# Substitutions in a minibinder for 5-carboxymethyl-2-hydroxymuconate isomerase

The starting design is a 64-residue minibinder that sits against a mostly helical surface of its target, bacterial 5-carboxymethyl-2-hydroxymuconate isomerase. Nothing here is measured: the structures are predicted, and each outcome comes from comparing computed interfaces.

Target sequence: MPHLVIEYSANLVGFDPQTTLNHANQMLDAVGLFQEIDIKSRALACPVFQVGLADSGRGFMHARLALMPGRTPQQKSDVSQGLLHVLRQALPVLPQLHVQLSVELYELDASCYAKESMLGGEPMGN

Starting design: MSPDERVYMARDEDFMRFLVGITRRYADDFGLNREQADQKALRFGKKMVGRDTAERAFAKVLGE

This is the structural model for those sequences.
């Protein structure tokens, strides 16, 4: 833990999702709240999407981060704002497209989270 | 400078301003003075936007 998902409208021409995930992981590592190896991120293009009632000219990029409880409100705000900056840095200038960027955080229940590390098909223990 | 370049430069400055702000906020937790915290912010910026871009934006932000 943590787990990051970035979902984005497929009309963001020039957006580089792999570089964006790299930068997001670096930001999450830099805030010092997570073990580096546990930061797992993925990006999902949405070829079918709708922003409000418009037929065209709109797009979005939305990050959702799952993390364990125990961070202060300021630490969580810094994480969400840091990820928002990563999304903003990643967005190409797209003249005629109104793009909305957003980040949300979800705190998980530790009693319901299960994890196992595997190496060569074998559990690594602990 | 093109309009697109102005947008990217403004984003780089805002990003570096954010990094400087958070590293200063947590400087005591990291055991850093102000100058050390600002240098930590610069190192993060270099990783994310490249050395020359980060150095330019950092100099602008610290000159404010």
């Amino acid at each position: 833990m943590p787990h990051l998902v970035i979902e984005y409208s497929a009309n963001l021409v020039g957006f580089d999702p792999q570089t964006t995930l790299n930068h997001a992981n670096q930001m999450l590592d830099a805030v010092g709240l997570f073990q580096e190896i546990d930061i797992k991120s993925r990006a999902l293009a949405c070829p079918v999407f709708q922003v409000g009632l418009a037929d065209s000219g709109r797009g979005f990029m939305h990050a959702r981060l799952a993390l364990m409880p125990g961070r202060t409100p300021q630490q969580k705000s810094d994480v969400s704002q840091g990820l928002l900056h990563v999304l903003r840095q990643a967005l190409p200038v797209l003249p005629q497209l109104h793009v909305q960027l957003s980040v949300e955080l979800y705190e998980l229940d530790a009693s319901c989270y299960a994890k196992e590390s595997m190496l060569g098909g074998e559990p690594m223990g602990n | 400078m093109s309009p697109d370049e102005r947008v990217y430069m403004a984003r780089d400055e805002d990003f570096m301003r954010f990094l400087v702000g958070i590293t200063r906020r947590y400087a005591d937790d990291f055991g850093l003075n102000r100058e050390q915290a600002d240098q930590k912010a610069l190192r993060f910026g270099k990783k994310m936007v490249g050395r020359d871009t980060a150095e330019r934006a950092f100099a602008k932000v610290l000159g404010e």

The binder's first helix supplies most of the contacts. Its early turns meet the target loop around V93, its middle lies against target M27 and H85, and its later turns reach target Q74 and D78. The second helix touches target H23, M27 and A30.

Each variant makes one substitution in the running best, initially the starting design, and is compared with it.

## L19→H

Binder L19, in the first helix, rests against target M27. What happens when histidine takes its place?

Result: The variant ranks worse. H19 only grazes the methionine, binder F15 and F18 both lose contact with it, and F15 also leaves target H85. Although binder F44 gains target Q26 and M27, a polar ring seems to unsettle this hydrophobic patch.

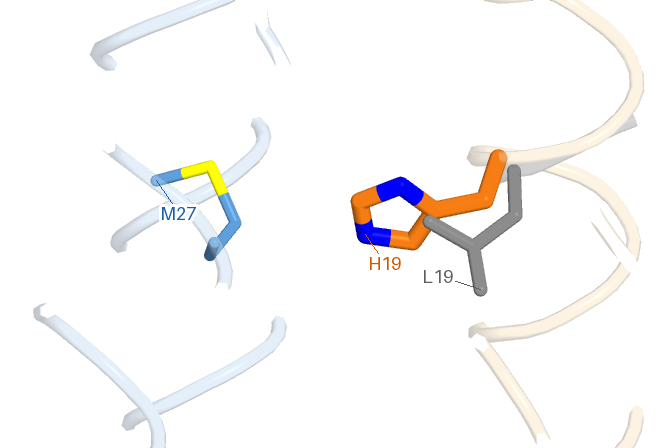
L19→H beside target M27, with the old side chain in gray, the new one in orange and target residues in blue. Throughout, dashed lines are the polar contacts of just the one model drawn; the discussion ignores those that don't recur across predictions.

## F18→N

Midway along the first helix, binder F18 lies against target M27, Q81, G82 and H85. How does the smaller, polar asparagine fare?

Result: It ranks far worse. The prediction cannot place the binder reliably, so there are no new contacts to interpret. The loss of a broad packing surface is the likely cause.

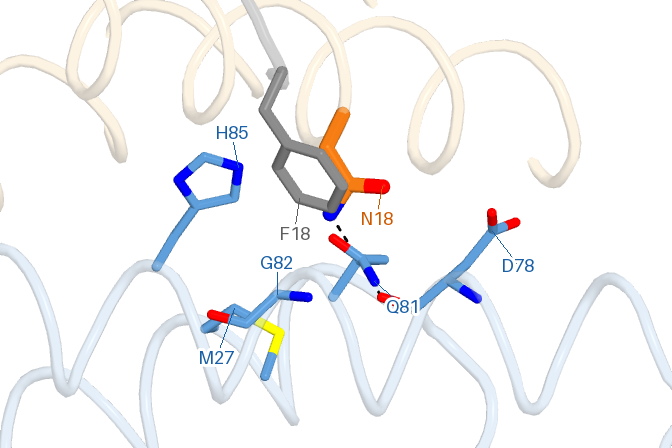
F18→N with target M27, D78, Q81, G82 and H85.

## M48→I

In the second helix, binder M48 touches target M27 and makes a backbone hydrogen bond with target H23. What does a branched isoleucine do here?

Result: The variant ranks better and becomes the running best. I48 nestles against target H23 and Q26, while binder F44 picks up target Q26 and M27. The less flexible side chain may help seat the second helix.

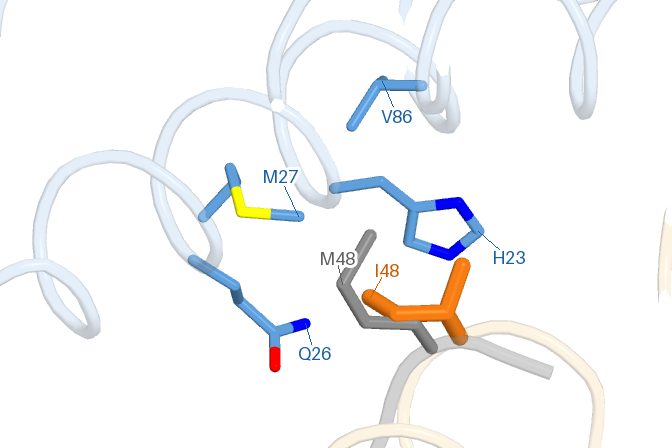
M48→I with target H23, Q26, M27 and V86.

## L19→V

With I48 in place, binder L19 only brushes target M27. Does shortening it to valine matter?

Result: The ranking is about the same, and leucine stays. V19 makes similarly light contact, though binder F15 loses target H85. Taken with the histidine variant, this suggests that nonpolar character matters more here than exact size.

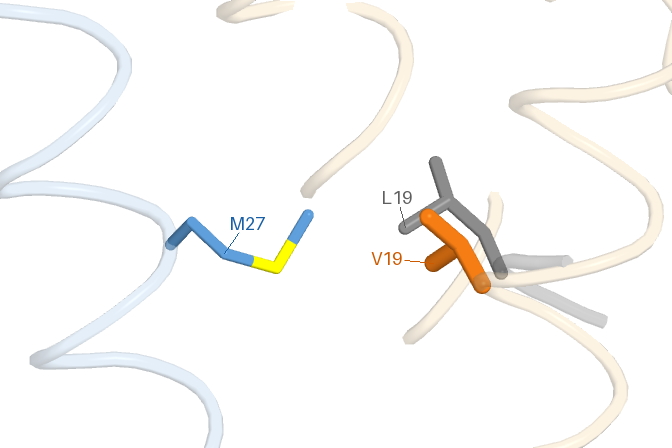
L19→V beside target M27.

## F15→H

Binder F15, in the first helix, sits among target M27, H85 and Q89. What follows from exchanging its ring for histidine's?

Result: This substitution ranks worse. H15 touches target M27, H85 and V86 and hydrogen-bonds to target Q89. Other first-helix residues gain contacts too, but binder F44 loses target Q26 and M27. The gains may not repay that loss and the cost of burying a polar ring.

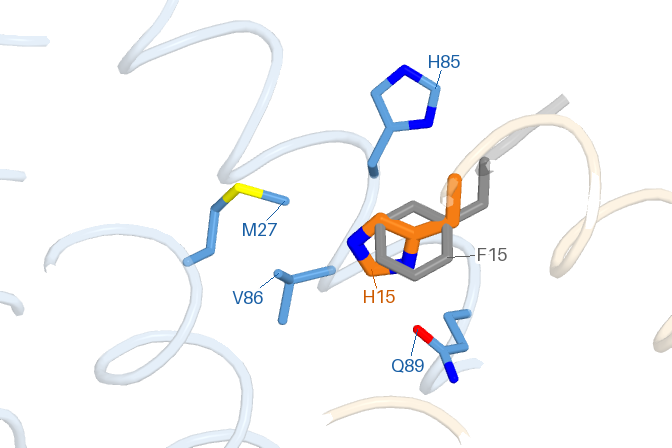
F15→H with target M27, H85, V86 and Q89.

## Y26→D

Late in the first helix, binder Y26 leans on target D78 and hydrogen-bonds to it. How does aspartate compare?

Result: Aspartate ranks worse. It puts a negative charge close to that of target D78. The repulsion probably outweighs the gains at binder I48, which adds a backbone hydrogen bond with target H23 and contact with target M27.

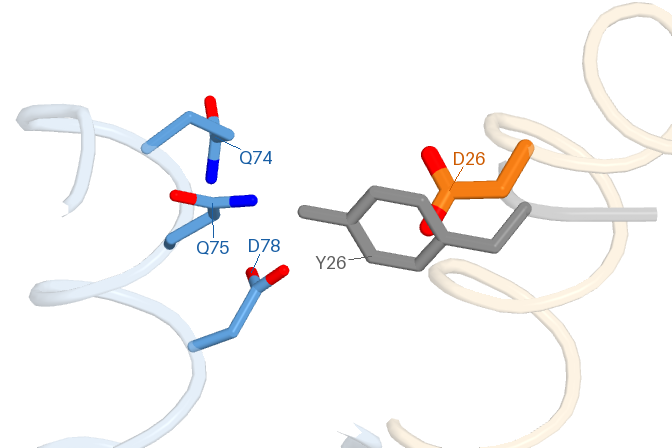
Y26→D with target Q74, Q75 and D78.

## R25→K

The neighboring binder residue, R25, forms a salt bridge with target D78 and lies along target Q74. What if lysine supplies the positive charge?

Result: The design ranks worse. K25 keeps the salt bridge but loses target Q74, which suggests that arginine's reach and flat end contribute something beyond charge.

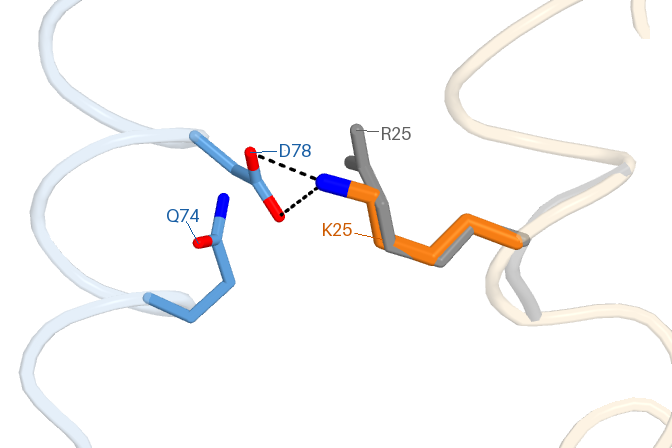
R25→K with target Q74 and D78.

## D12→A

Binder D12, in the first helix, hydrogen-bonds to target Q89. What is the effect of trimming it to alanine?

Result: Alanine ranks better, and A12 joins I48 in the running best. A hydrogen bond to target Q89 now comes from the binder's backbone, and binder V49 also reaches that glutamine. Alanine favors helices, and it may allow a closer approach without the cost of stripping water from a charge.

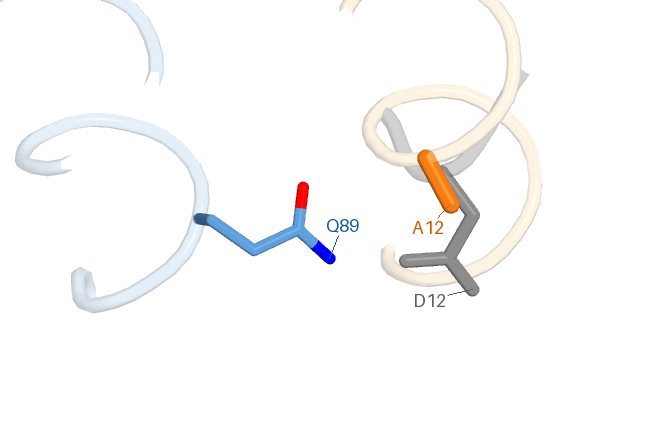
D12→A beside target Q89.

## R25→E

Binder R25 still touches target Q74 and pairs with target D78. What happens when glutamate reverses its charge?

Result: The variant ranks worse. The salt bridge is gone, E25 merely skims target Q74, and binder Y26 no longer rests against target D78. An acidic side chain appears poorly suited to this acidic spot.

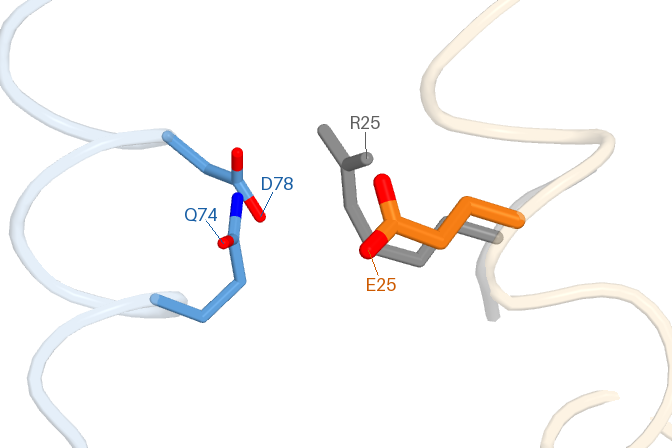
R25→E with target Q74 and D78.

## Y8→S

Early in the first helix, binder Y8 lies against target V93 and hydrogen-bonds to its backbone. How does serine, with its hydroxyl on a short side chain, perform?

Result: With serine, the design ranks worse. S8 makes no lasting contact with the target. Tyrosine's ring probably serves both to pack against the loop and to carry the hydroxyl within bonding distance.

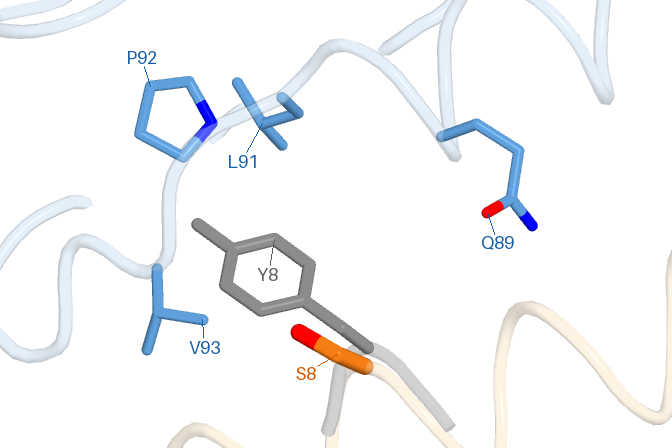
Y8→S with target Q89, L91, P92 and V93.

## R25→P

Binder R25 reaches target Q74 and D78 from within the first helix. What does proline do in this position?

Result: Proline ranks worse. It has no stable partner on the target, and binder Y26 loses its packing against target D78. As with lysine and glutamate, arginine's full set of contacts is missing, and proline may also strain the helix.

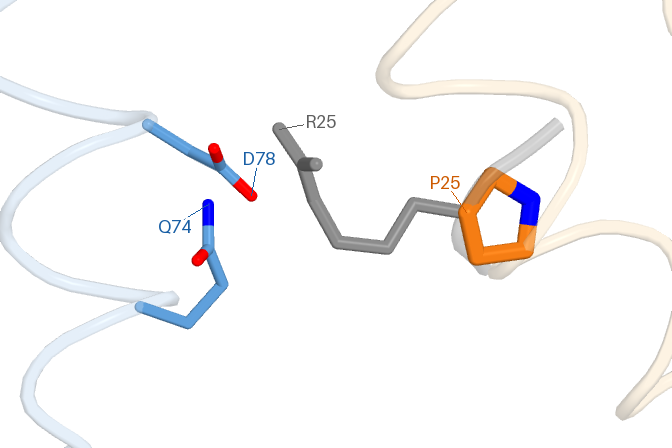
R25→P with target Q74 and D78.

## Y26→V

Binder Y26 offers target D78 both packing and a hydrogen bond. How does a compact, nonpolar valine fare?

Result: It ranks worse than the running best. V26 holds no consistent contact with the target. Losing the interactions with target D78 may contribute, though one variant cannot establish that.

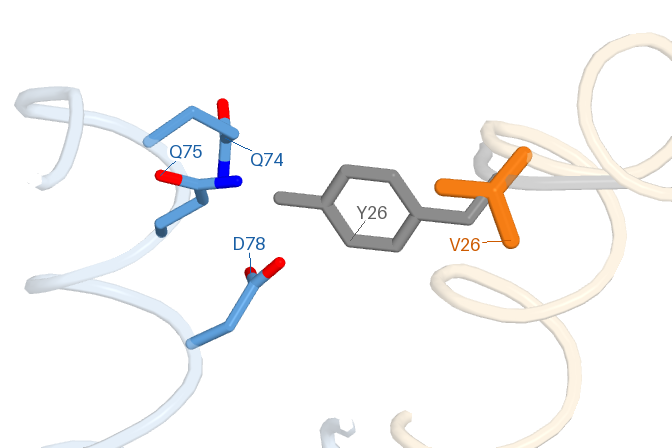
Y26→V with target Q74, Q75 and D78.

## Y26→S

What if binder Y26, with the same contacts to target D78, becomes a small, polar serine?

Result: The variant ranks about the same, and tyrosine stays. Like valine, serine makes no lasting target contact, so the contacts do not explain their different outcomes. Tyrosine's hydrogen bond seems dispensable, and a small, neutral, polar group may simply be comfortable here.

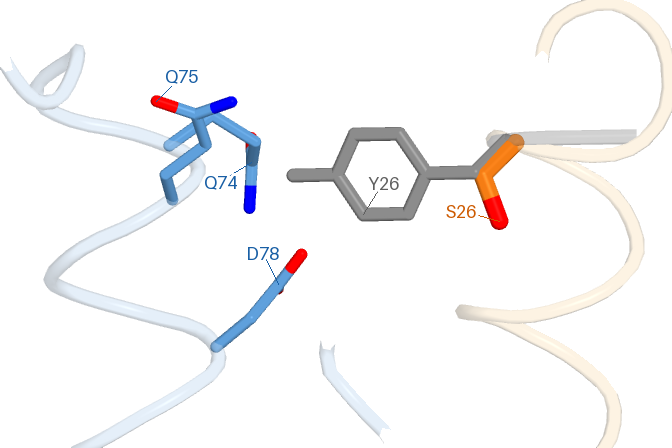
Y26→S with target Q74, Q75 and D78.

## K47→L

Binder K47, in the second helix, rests on target Q26. Does an uncharged leucine change the ranking?

Result: The ranking is essentially unchanged, so lysine remains. L47 keeps the same contact. Binder R11, F15 and Y26 gain target Q89, V86 and Q75 respectively, while binder F44 loses target Q26 and M27. These shifts may cancel out.

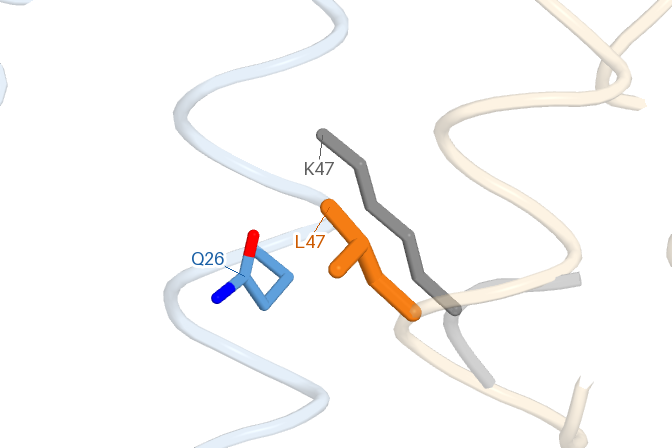
K47→L beside target Q26.

## R11→E

Binder R11, in the first helix, hydrogen-bonds to the backbone of target R88 and L91. It also lies against target R88, bringing like charges together. What does a negative glutamate do there?

Result: The design ranks far worse. E11 only grazes target Q89. Binder D4 and V7 lose target V93, and binder Y8 loses its hydrogen bond to that residue. Arginine probably anchors this end by donating hydrogen bonds to backbone carbonyls, which glutamate cannot do.

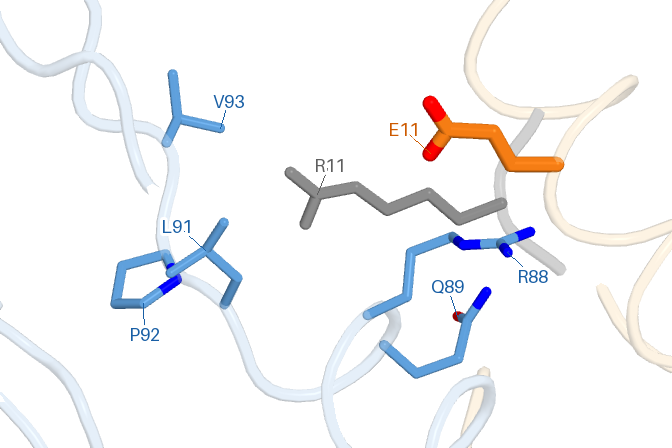
R11→E with target R88, Q89, L91, P92 and V93.

## F18→T

In the running best, binder F18 covers target D78, Q81, G82 and H85. How does a short, branched threonine compare?

Result: Threonine ranks far worse. T18 touches and hydrogen-bonds to target H85 but gives up the rest of the patch, and binder I48 loses target Q26. As with asparagine, a small polar residue seems unable to replace the ring.

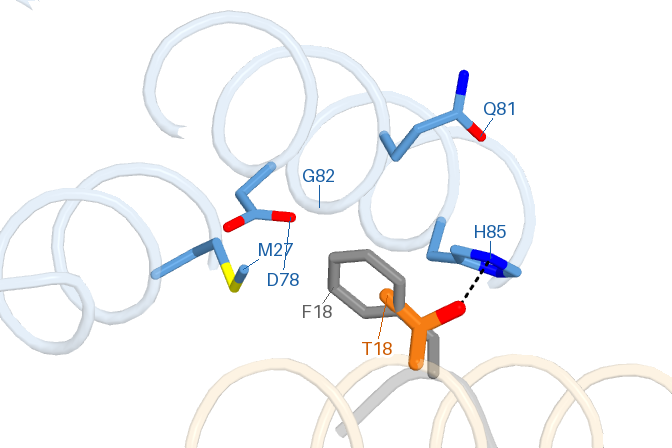
F18→T with target M27, D78, Q81, G82 and H85.

## F18→Y

What happens if binder F18, on that same patch of target helix, gains a hydroxyl to become tyrosine?

Result: The two rank about level, and phenylalanine stays. Y18 contacts target M27, Q81, G82 and H85 and hydrogen-bonds to the backbone of target D78 and G82, while binder I48 loses target Q26. The shared ring appears to be what counts, perhaps because it fills the space over the glycine.

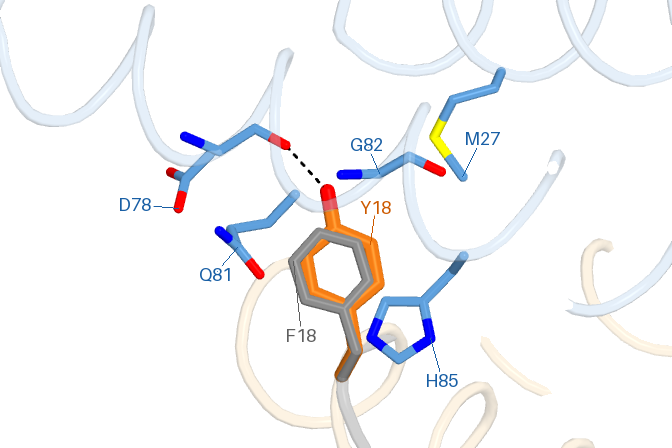
F18→Y with target M27, D78, Q81, G82 and H85.

## F44→V

Binder F44, in the second helix, spans target Q26, M27 and A30. What comes of reducing it to valine?

Result: The variant ranks better and becomes the running best. V44 touches only target A30, but binder R11, F15 and Y26 gain target Q89, V86 and Q75 respectively. Less bulk may let the binder settle more comfortably. However, K47→L brings the same gains without ranking better, so contacts alone do not explain the outcome.

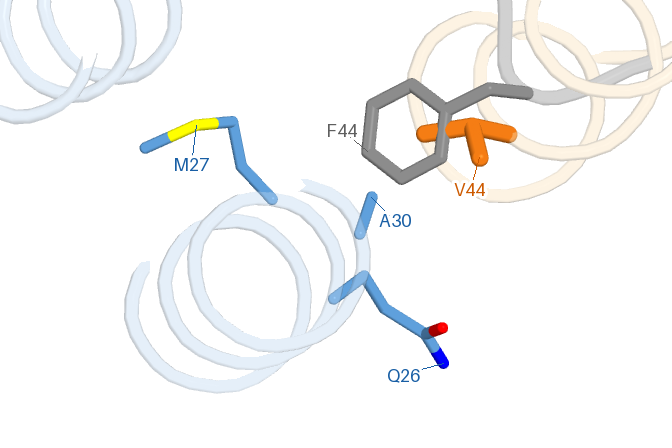
F44→V with target Q26, M27 and A30.

## D12→A, F44→V and M48→I together

The best design overall carries these three substitutions. It ranks far better than the start, and its interface is predicted with confidence.

Final design: MSPDERVYMARAEDFMRFLVGITRRYADDFGLNREQADQKALRVGKKIVGRDTAERAFAKVLGE

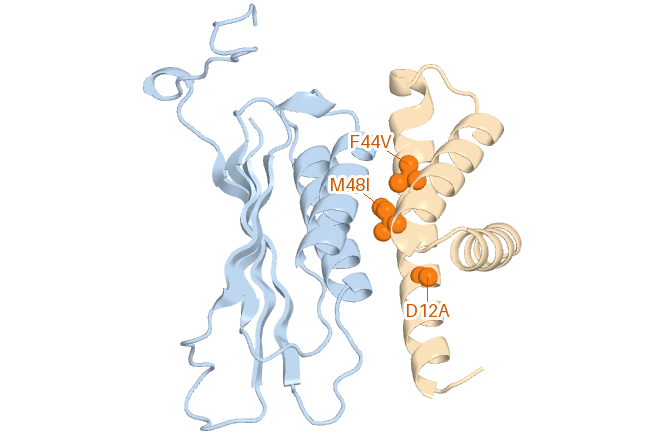
The whole final complex, with the target in pale blue, the binder in pale orange and side chains that differ from the start as orange spheres.

## What this target wants from a binder

The predictions favor a long helix that engages three regions. At the target loop, binder R11 and Y8 supply side chains long enough to hydrogen-bond to the backbone. In the middle, binder position 18 calls for an aromatic ring, phenylalanine or tyrosine, over target G82, flanked by nonpolar residues at binder positions 15 and 19. At target D78, arginine is the preferred partner among those tried at binder position 25, while position 26 accepts tyrosine or serine.

Elsewhere on the binder, the predictions favor modest nonpolar side chains: alanine at 12 near target Q89, valine at 44 against target A30, and isoleucine at 48 against target H23, Q26 and M27. Binder position 47 takes lysine or leucine about equally well.

The binder substitutions predicted to hurt most are small polar residues at 18 and glutamate at 11. Also disfavored are serine at 8, histidine at 15 or 19, lysine or proline at 25, valine at 26, and acidic residues facing target D78.